Mutating a minibinder against a DcrB-related protein

The target is a DcrB-related protein from Pantoea anthophila.

Target sequence: MKNHLACLEGKVSFNEDVNVQNLDFIKFRTGQQISVSRDRLPEGNTFHDHISQQLSNAHKVFNRFNLVKMEKFAEQTPFTDVIHIIYNFSSGPAAEQRAWQVTYACLFANEKIMNFTSVYPDEEAMKNESNRLYHCVTNFIMNKN

Starting binder sequence: NDDDDLLEMLLKMAIEALSSEDPLESFKKFKDEAVKLFFESNDDDDDDDDREDYLGLMQAISAALQLFLQNVSDKNQ

In silico complex, binder last:
Amino acid sequence: MKNHLACLEGKVSFNEDVNVQNLDFIKFRTGQQISVSRDRLPEGNTFHDHISQQLSNAHKVFNRFNLVKMEKFAEQTPFTDVIHIIYNFSSGPAAEQRAWQVTYACLFANEKIMNFTSVYPDEEAMKNESNRLYHCVTNFIMNKN
Amino acid sequence: NDDDDLLEMLLKMAIEALSSEDPLESFKKFKDEAVKLFFESNDDDDDDDDREDYLGLMQAISAALQLFLQNVSDKNQ
């Protein structure tokens, strides 16, 4: 039962169930942004199936959804498991206006997930700018507590 | 900060969708409305760099989507 906020500075409790959401944004001078969201692996689900269900739901939300990549990320990271996801979708009234999204879903501490996400206006931009997102994942330093 | 206002609006819509009878359909409807309003209002913008305005919209939609997807899992949609 979640009835509290816990953050870097402290904690506050409530006498009722609460839903706490935390979202970090990193904005670069080039206009590129990395968003960081936090998720939890439900008991009884595998990491892959949990992410697959989220992608299935994304497919229901986006027009002309195209999954390009969903694969285990084999490079060394401080995370237990990482799934590298690339998809694109129609982003405006014209079918040719597409957005490209890259997400690294990063599992740690048995059931905690951090998602590092960037969105690009086209495939070329993704290829040219994705090193920032890659760096975020490969150079993350885990706190002990 | 037009980008911050857009993000705030989409996050509020995502939260509202999570409380609806059909969260996936509600979020899709809100996202489509946001896109429609963006393209209808683009002529009033003095910024000629349509690509950066578009990227801002997509970044906001993506952030709202991530929070939405994480919170809708119990509905198995």

All the structures and binding effects we discuss come from computation, not from measurement.

Variant 1. Under binder mutations F27L and Q59N, predicted affinity drops sharply. In the starting design, our reference, F27 on helix 2 rests against target V61, while Q59 on helix 3 touches target Q33 and hydrogen-bonds to the backbone of target G31. The shorter asparagine may not reach that backbone, but the variant has no reliable pose to tell us.

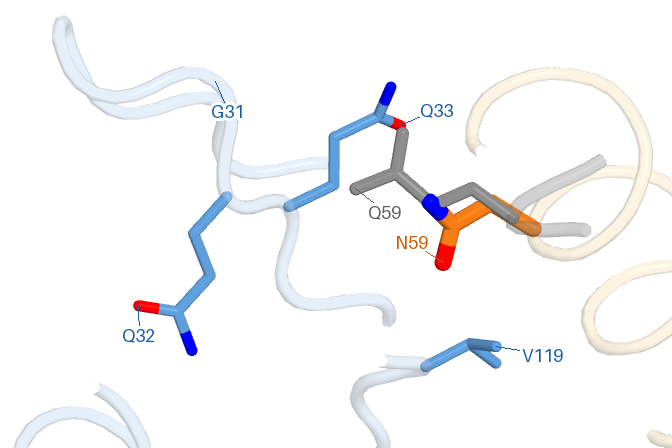
Q59N near target G31, Q32, Q33 and V119, with the old side chain gray, the new one orange and the target's residues blue. These views use one predicted model apiece and draw its polar contacts as dashes; the text counts only contacts that most of the models share.

Variant 2. It seems from the prediction that the K28W, Q59T variant binds much less strongly than the reference. K28, on helix 2, lies against target V61. We put a bulky ring there and again shorten position 59. The binder cannot be placed with confidence, and either change could be responsible.

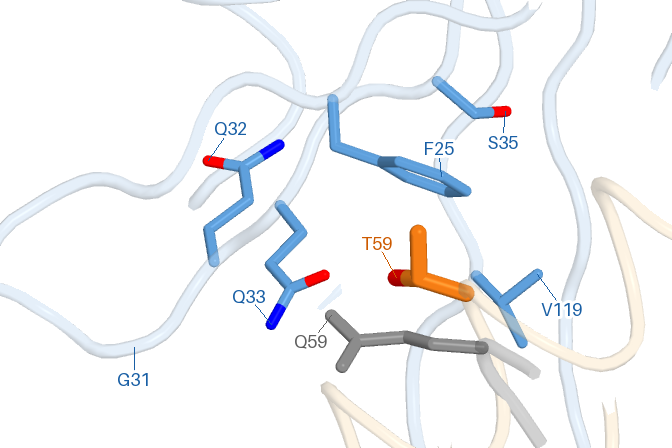
Q59T with target F25, G31, Q32, Q33, S35 and V119.

Variant 3. Against the target, the A63G, L69K form is predicted to perform far worse than the reference. On helix 3, A63 meets target F25, and L69 meets target Q54, N57 and A58. Glycine tends to loosen helices, and lysine brings charge to a nonpolar contact, but without a dependable pose these remain guesses.

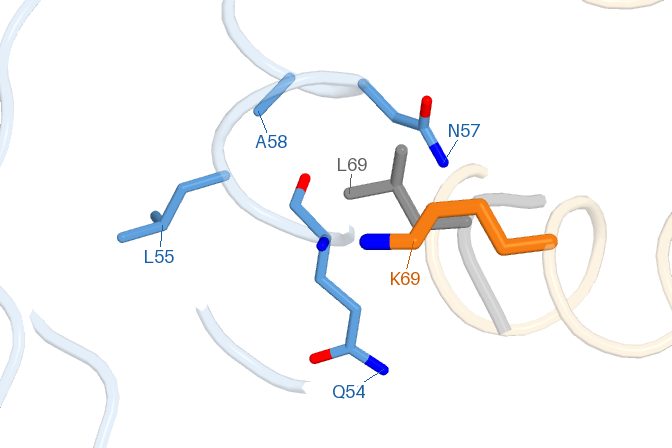
L69K with target Q54, L55, N57 and A58.

Variant 4. When introduced into this binder, K28N and M58F impair predicted binding. M58, on helix 3, nestles against A99 and V119 on the target's strands, where a rigid ring may fit poorly. Asparagine might also lose the reach of K28 toward target V61. Again, the pose is uncertain.

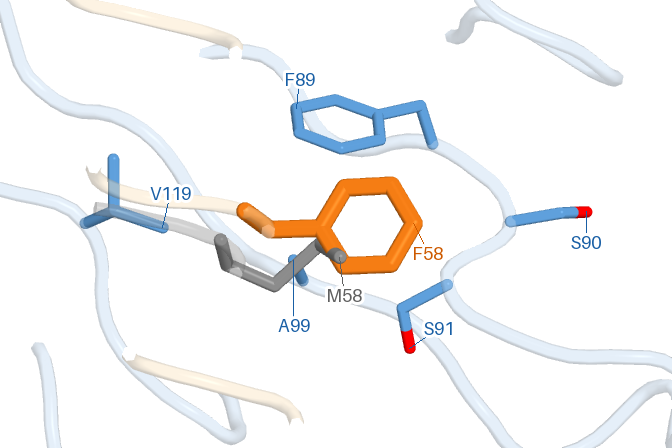
M58F with target F89, S90, S91, A99 and V119.

Variant 5. Binding with Q59I and L69V is predicted to worsen. I59 still touches target Q33, but its hydrocarbon side chain cannot hydrogen-bond to target G31. The smaller V69 keeps target Q54 and N57 but loses A58, and binder L24 parts from target K60. Any of these losses could contribute.

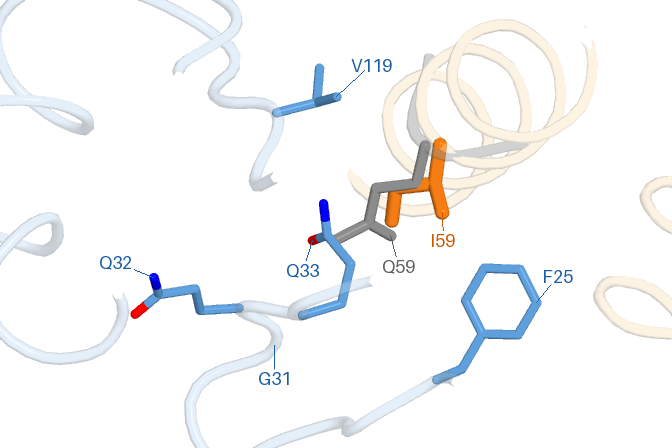
Q59I with target F25, G31, Q32, Q33 and V119.

Variant 6. If A14V is made, the binder is expected to bind about equally well. Neither side chain at this helix 1 position makes lasting contact with the target, which probably explains the indifference. We keep alanine.

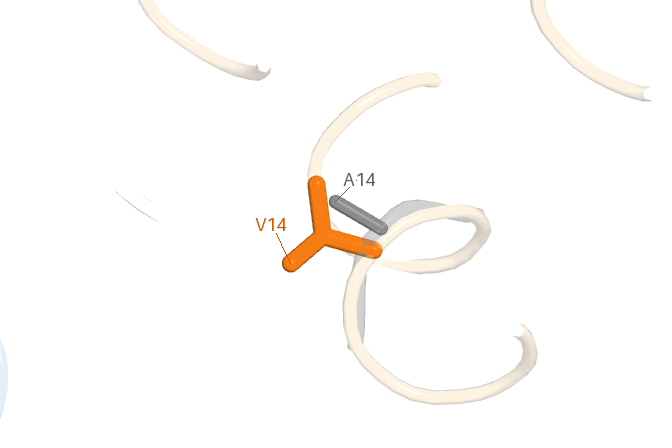
A14V, with no target residue close enough to be drawn.

Variant 7. Under I61W and L65F, computed affinity goes down. Both positions lie on helix 3 and touch target F62. W61 keeps that contact, while F65 spreads to target A58 and V61 as well. The contacts don't explain the decline, though two large neighboring rings might crowd each other. Our reference is still the starting design.

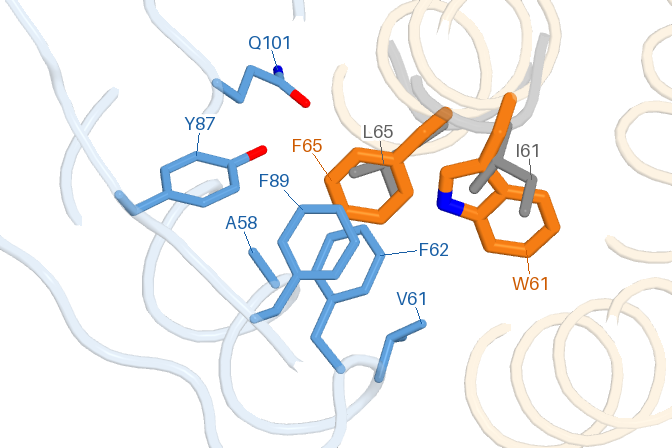
L65F and I61W with target A58, V61, F62, Y87, F89 and Q101.

Variant 8. The M58V, L65F variant appears, in the prediction, to bind more strongly than the reference. The compact V58 keeps target A99 and V119, and F65 again covers the nonpolar patch of target A58, V61 and F62. Binder K28 gains a hydrogen bond to target N63, and binder Q59 one to the backbone of target Q33, though some contacts go, including the bond from binder Q70 to target S37. The earlier decline with F65 may therefore have come from W61, but neither mutation here is tested alone. Both enter the new reference.

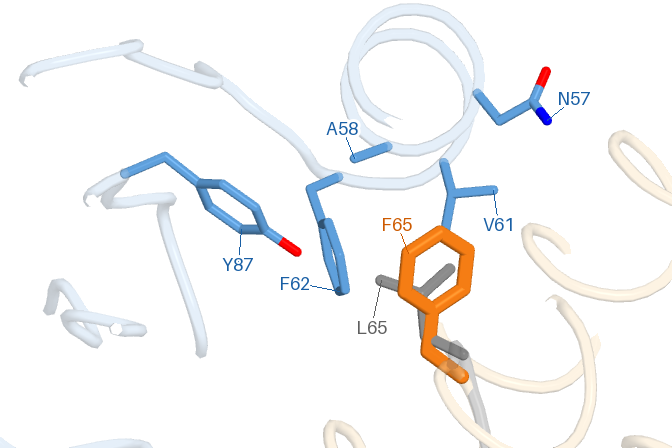
L65F with target N57, A58, V61, F62 and Y87.

Variant 9. The L57N, Q66R form performs far worse than the reference in the model. On helix 3, L57 only grazes target S91, and Q66 lies against target T117. Asparagine may weaken the helix, or the long, charged arginine may not fit against the target's strands. No trustworthy pose emerges to settle it.

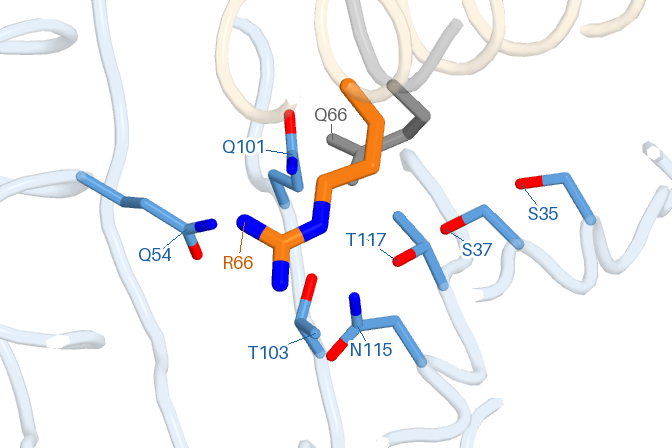
Q66R with target S35, S37, Q54, Q101, T103, N115 and T117.

Variant 10. Introduced into this binder, F39Y has little effect on predicted binding. This helix 2 ring leans on the target's loop at G92 and P93. Tyrosine keeps both and hydrogen-bonds to target Q97, while binder L69 loses target Q54. An added hydrogen bond need not be a net gain, and we keep phenylalanine.

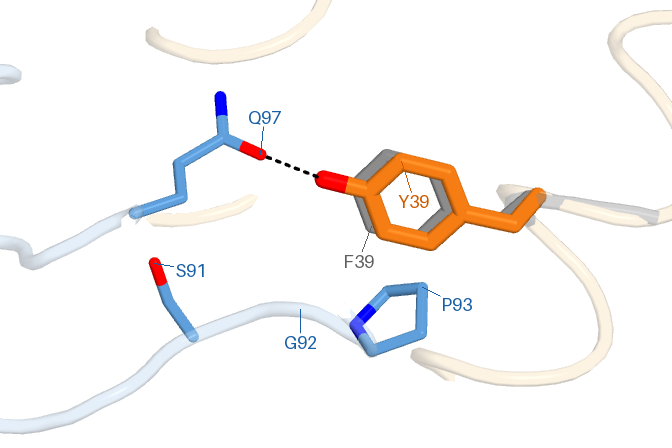
F39Y with target S91, G92, P93 and Q97.

Variant 11. Modelled binding with F39L and Q59L worsens greatly. L39 retains target P93 but loses G92. L59 still touches target Q33 and V119, but gives up the hydrogen bonds to the target backbone at G31 and Q33. Binder K28 also loses its bond to target N63. New nonpolar contacts elsewhere, such as binder V58 with target F89, apparently do not compensate.

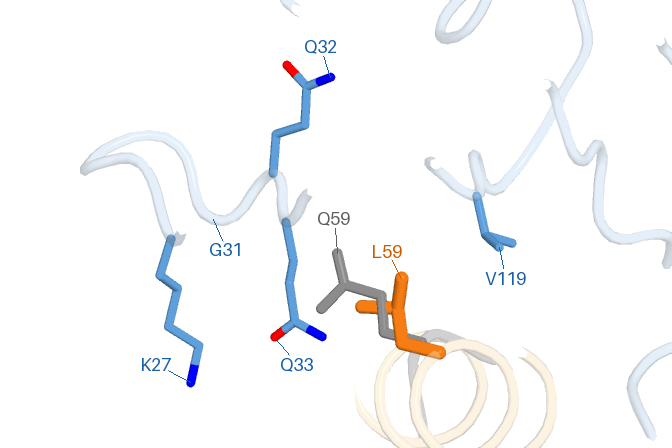
Q59L with target K27, G31, Q32, Q33 and V119.

Variant 12. If we make L7I and I15L, the binder is predicted to bind about as well as before. On helix 1, I7 only brushes target F25 and Q33, whereas L7 sat firmly against F25. Position 15 touches target Q21 either way. These similar side chains seem tolerated, and the reference stands.

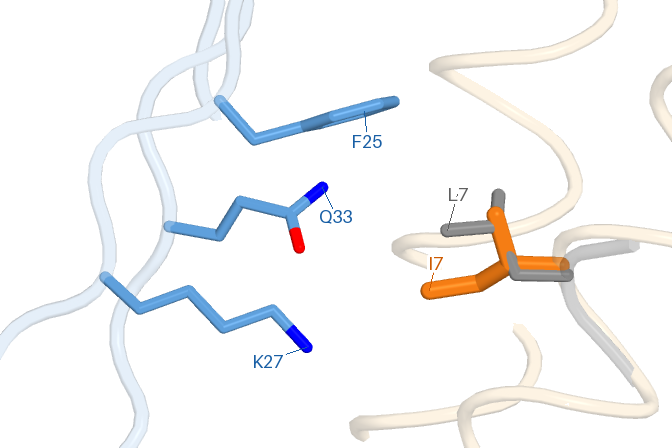
L7I with target F25, K27 and Q33.

Variant 13. Under K31Y and Q70M, predicted affinity falls steeply. K31, on helix 2, touches target V61 and F62 and hydrogen-bonds to the V61 backbone. Tyrosine keeps only F62 and bonds to the backbone of target S90 instead. On helix 3, M70 stays against target S37 and R38 but loses glutamine's hydrogen bonds to the target backbone at N22 and R38. Filling the space may not be enough where the target offers polar partners.

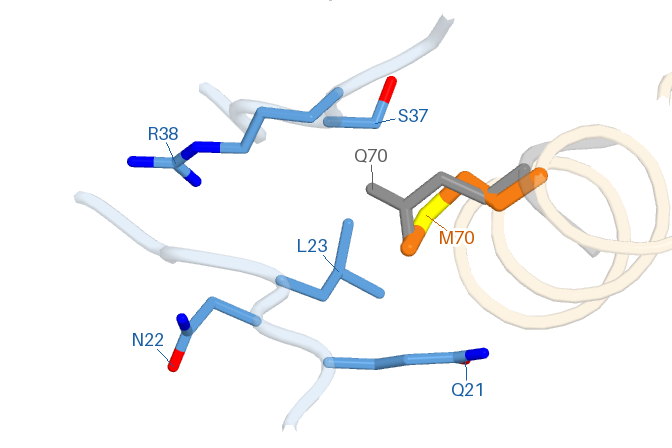
Q70M with target Q21, N22, L23, S37 and R38.

Variant 14. The V35I variant seems, by computation, to bind more strongly than the reference. V35, on helix 2, merely skims target S91 and G92. Isoleucine, one carbon larger, settles against S91, plausibly closing a gap, although binder Y54 loses target Q97. Here we can credit a single mutation, and it joins the reference.

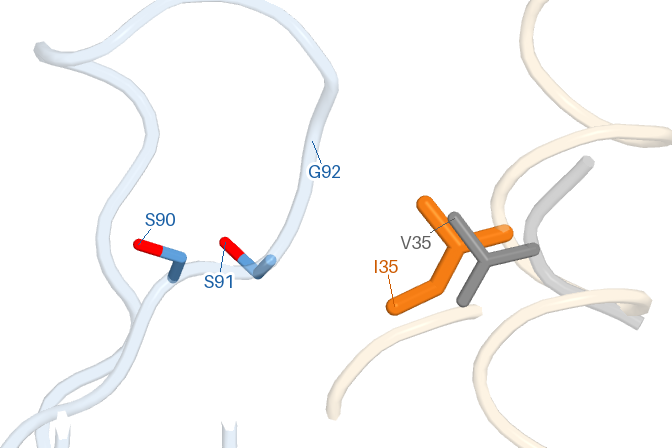
V35I with target S90, S91 and G92.

Variant 15. Against the target, the L10M, F39W form is predicted to outperform the reference. W39 keeps target G92, P93 and Q97, and adds a hydrogen bond to the backbone of target S91, something its ring NH allows. Position 10, on helix 1, has no persistent target contact before or after. Tryptophan is the likelier cause, though methionine could act through the binder's fold. We carry both forward.

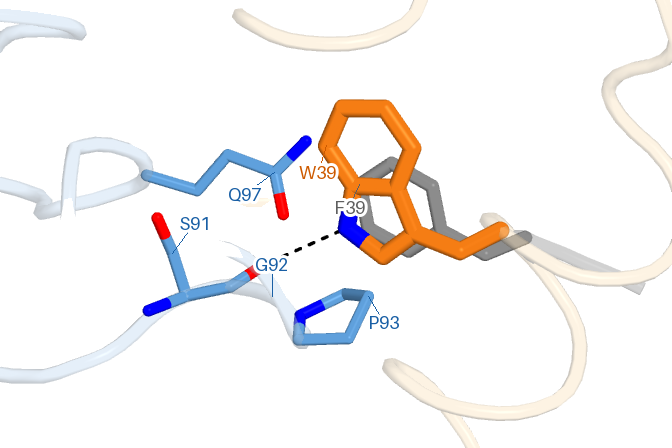
F39W with target S91, G92, P93 and Q97.

Variant 16. When introduced together, K31Y and L67T impair predicted binding. Y31 touches target F62, N63 and F89 and hydrogen-bonds to the target backbone at N63 and S90, but again leaves V61. On helix 3, the smaller T67 keeps target Q21 and loses L23. Binder Q59 and Q70 also lose their bonds to the backbones of target G31 and N22, respectively. Tyrosine's new contacts may come at the expense of the fit elsewhere. We keep the reference.

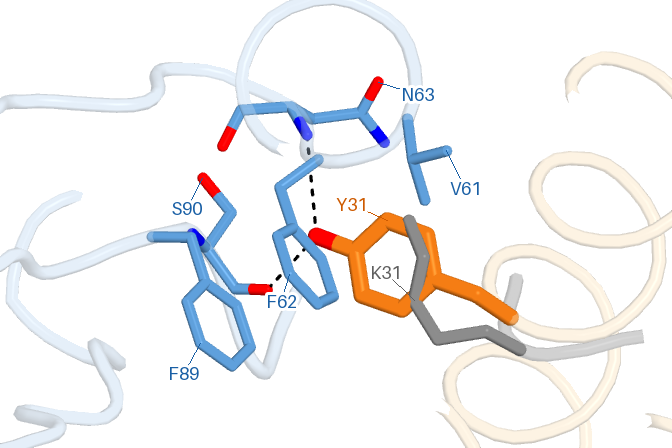
K31Y with target V61, F62, N63, F89 and S90.

Our best design is therefore variant 15, carrying L10M, V35I, F39W, M58V and L65F. It is predicted to bind far better than the start, with a confidently modelled interface.

Final binder sequence: NDDDDLLEMMLKMAIEALSSEDPLESFKKFKDEAIKLFWESNDDDDDDDDREDYLGLVQAISAAFQLFLQNVSDKNQ

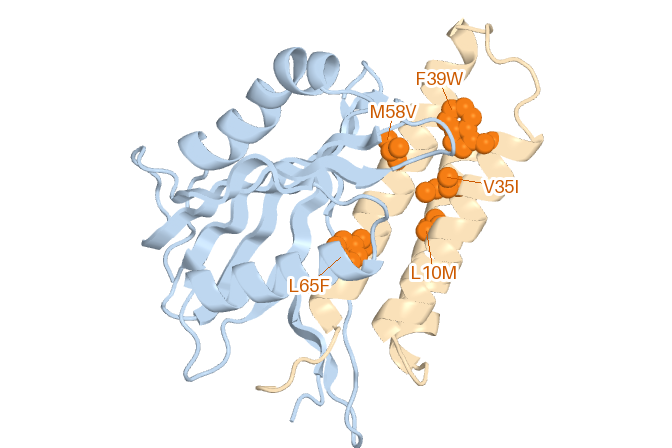
The whole final complex, with the target pale blue, the binder pale orange and the side chains that differ from the start as orange spheres.

So what does this target want? The predictions favor binder helices 2 and 3 carrying the interface. Around target V61 and F62, they favor nonpolar cover from binder F27, I61 and F65, flanked by lysines at 28 and 31 that hydrogen-bond to target N63 and the V61 backbone. Along the target's loop from S91 to Q97, they favor isoleucine at binder position 35 and a large aromatic, preferably tryptophan, at 39. Against the target's strands, they favor a compact valine at binder position 58 and glutamines at 59 and 70 that can reach backbone groups.

The predictions discourage shortening binder Q59, making it or Q70 nonpolar, putting tyrosine at 31, and placing large rings at 58 or 61. They also discourage leucine at 39, glycine at 63, arginine at 66, and replacing K28, L67 or L69. All these warnings come from paired mutations, so each is tentative for any one position.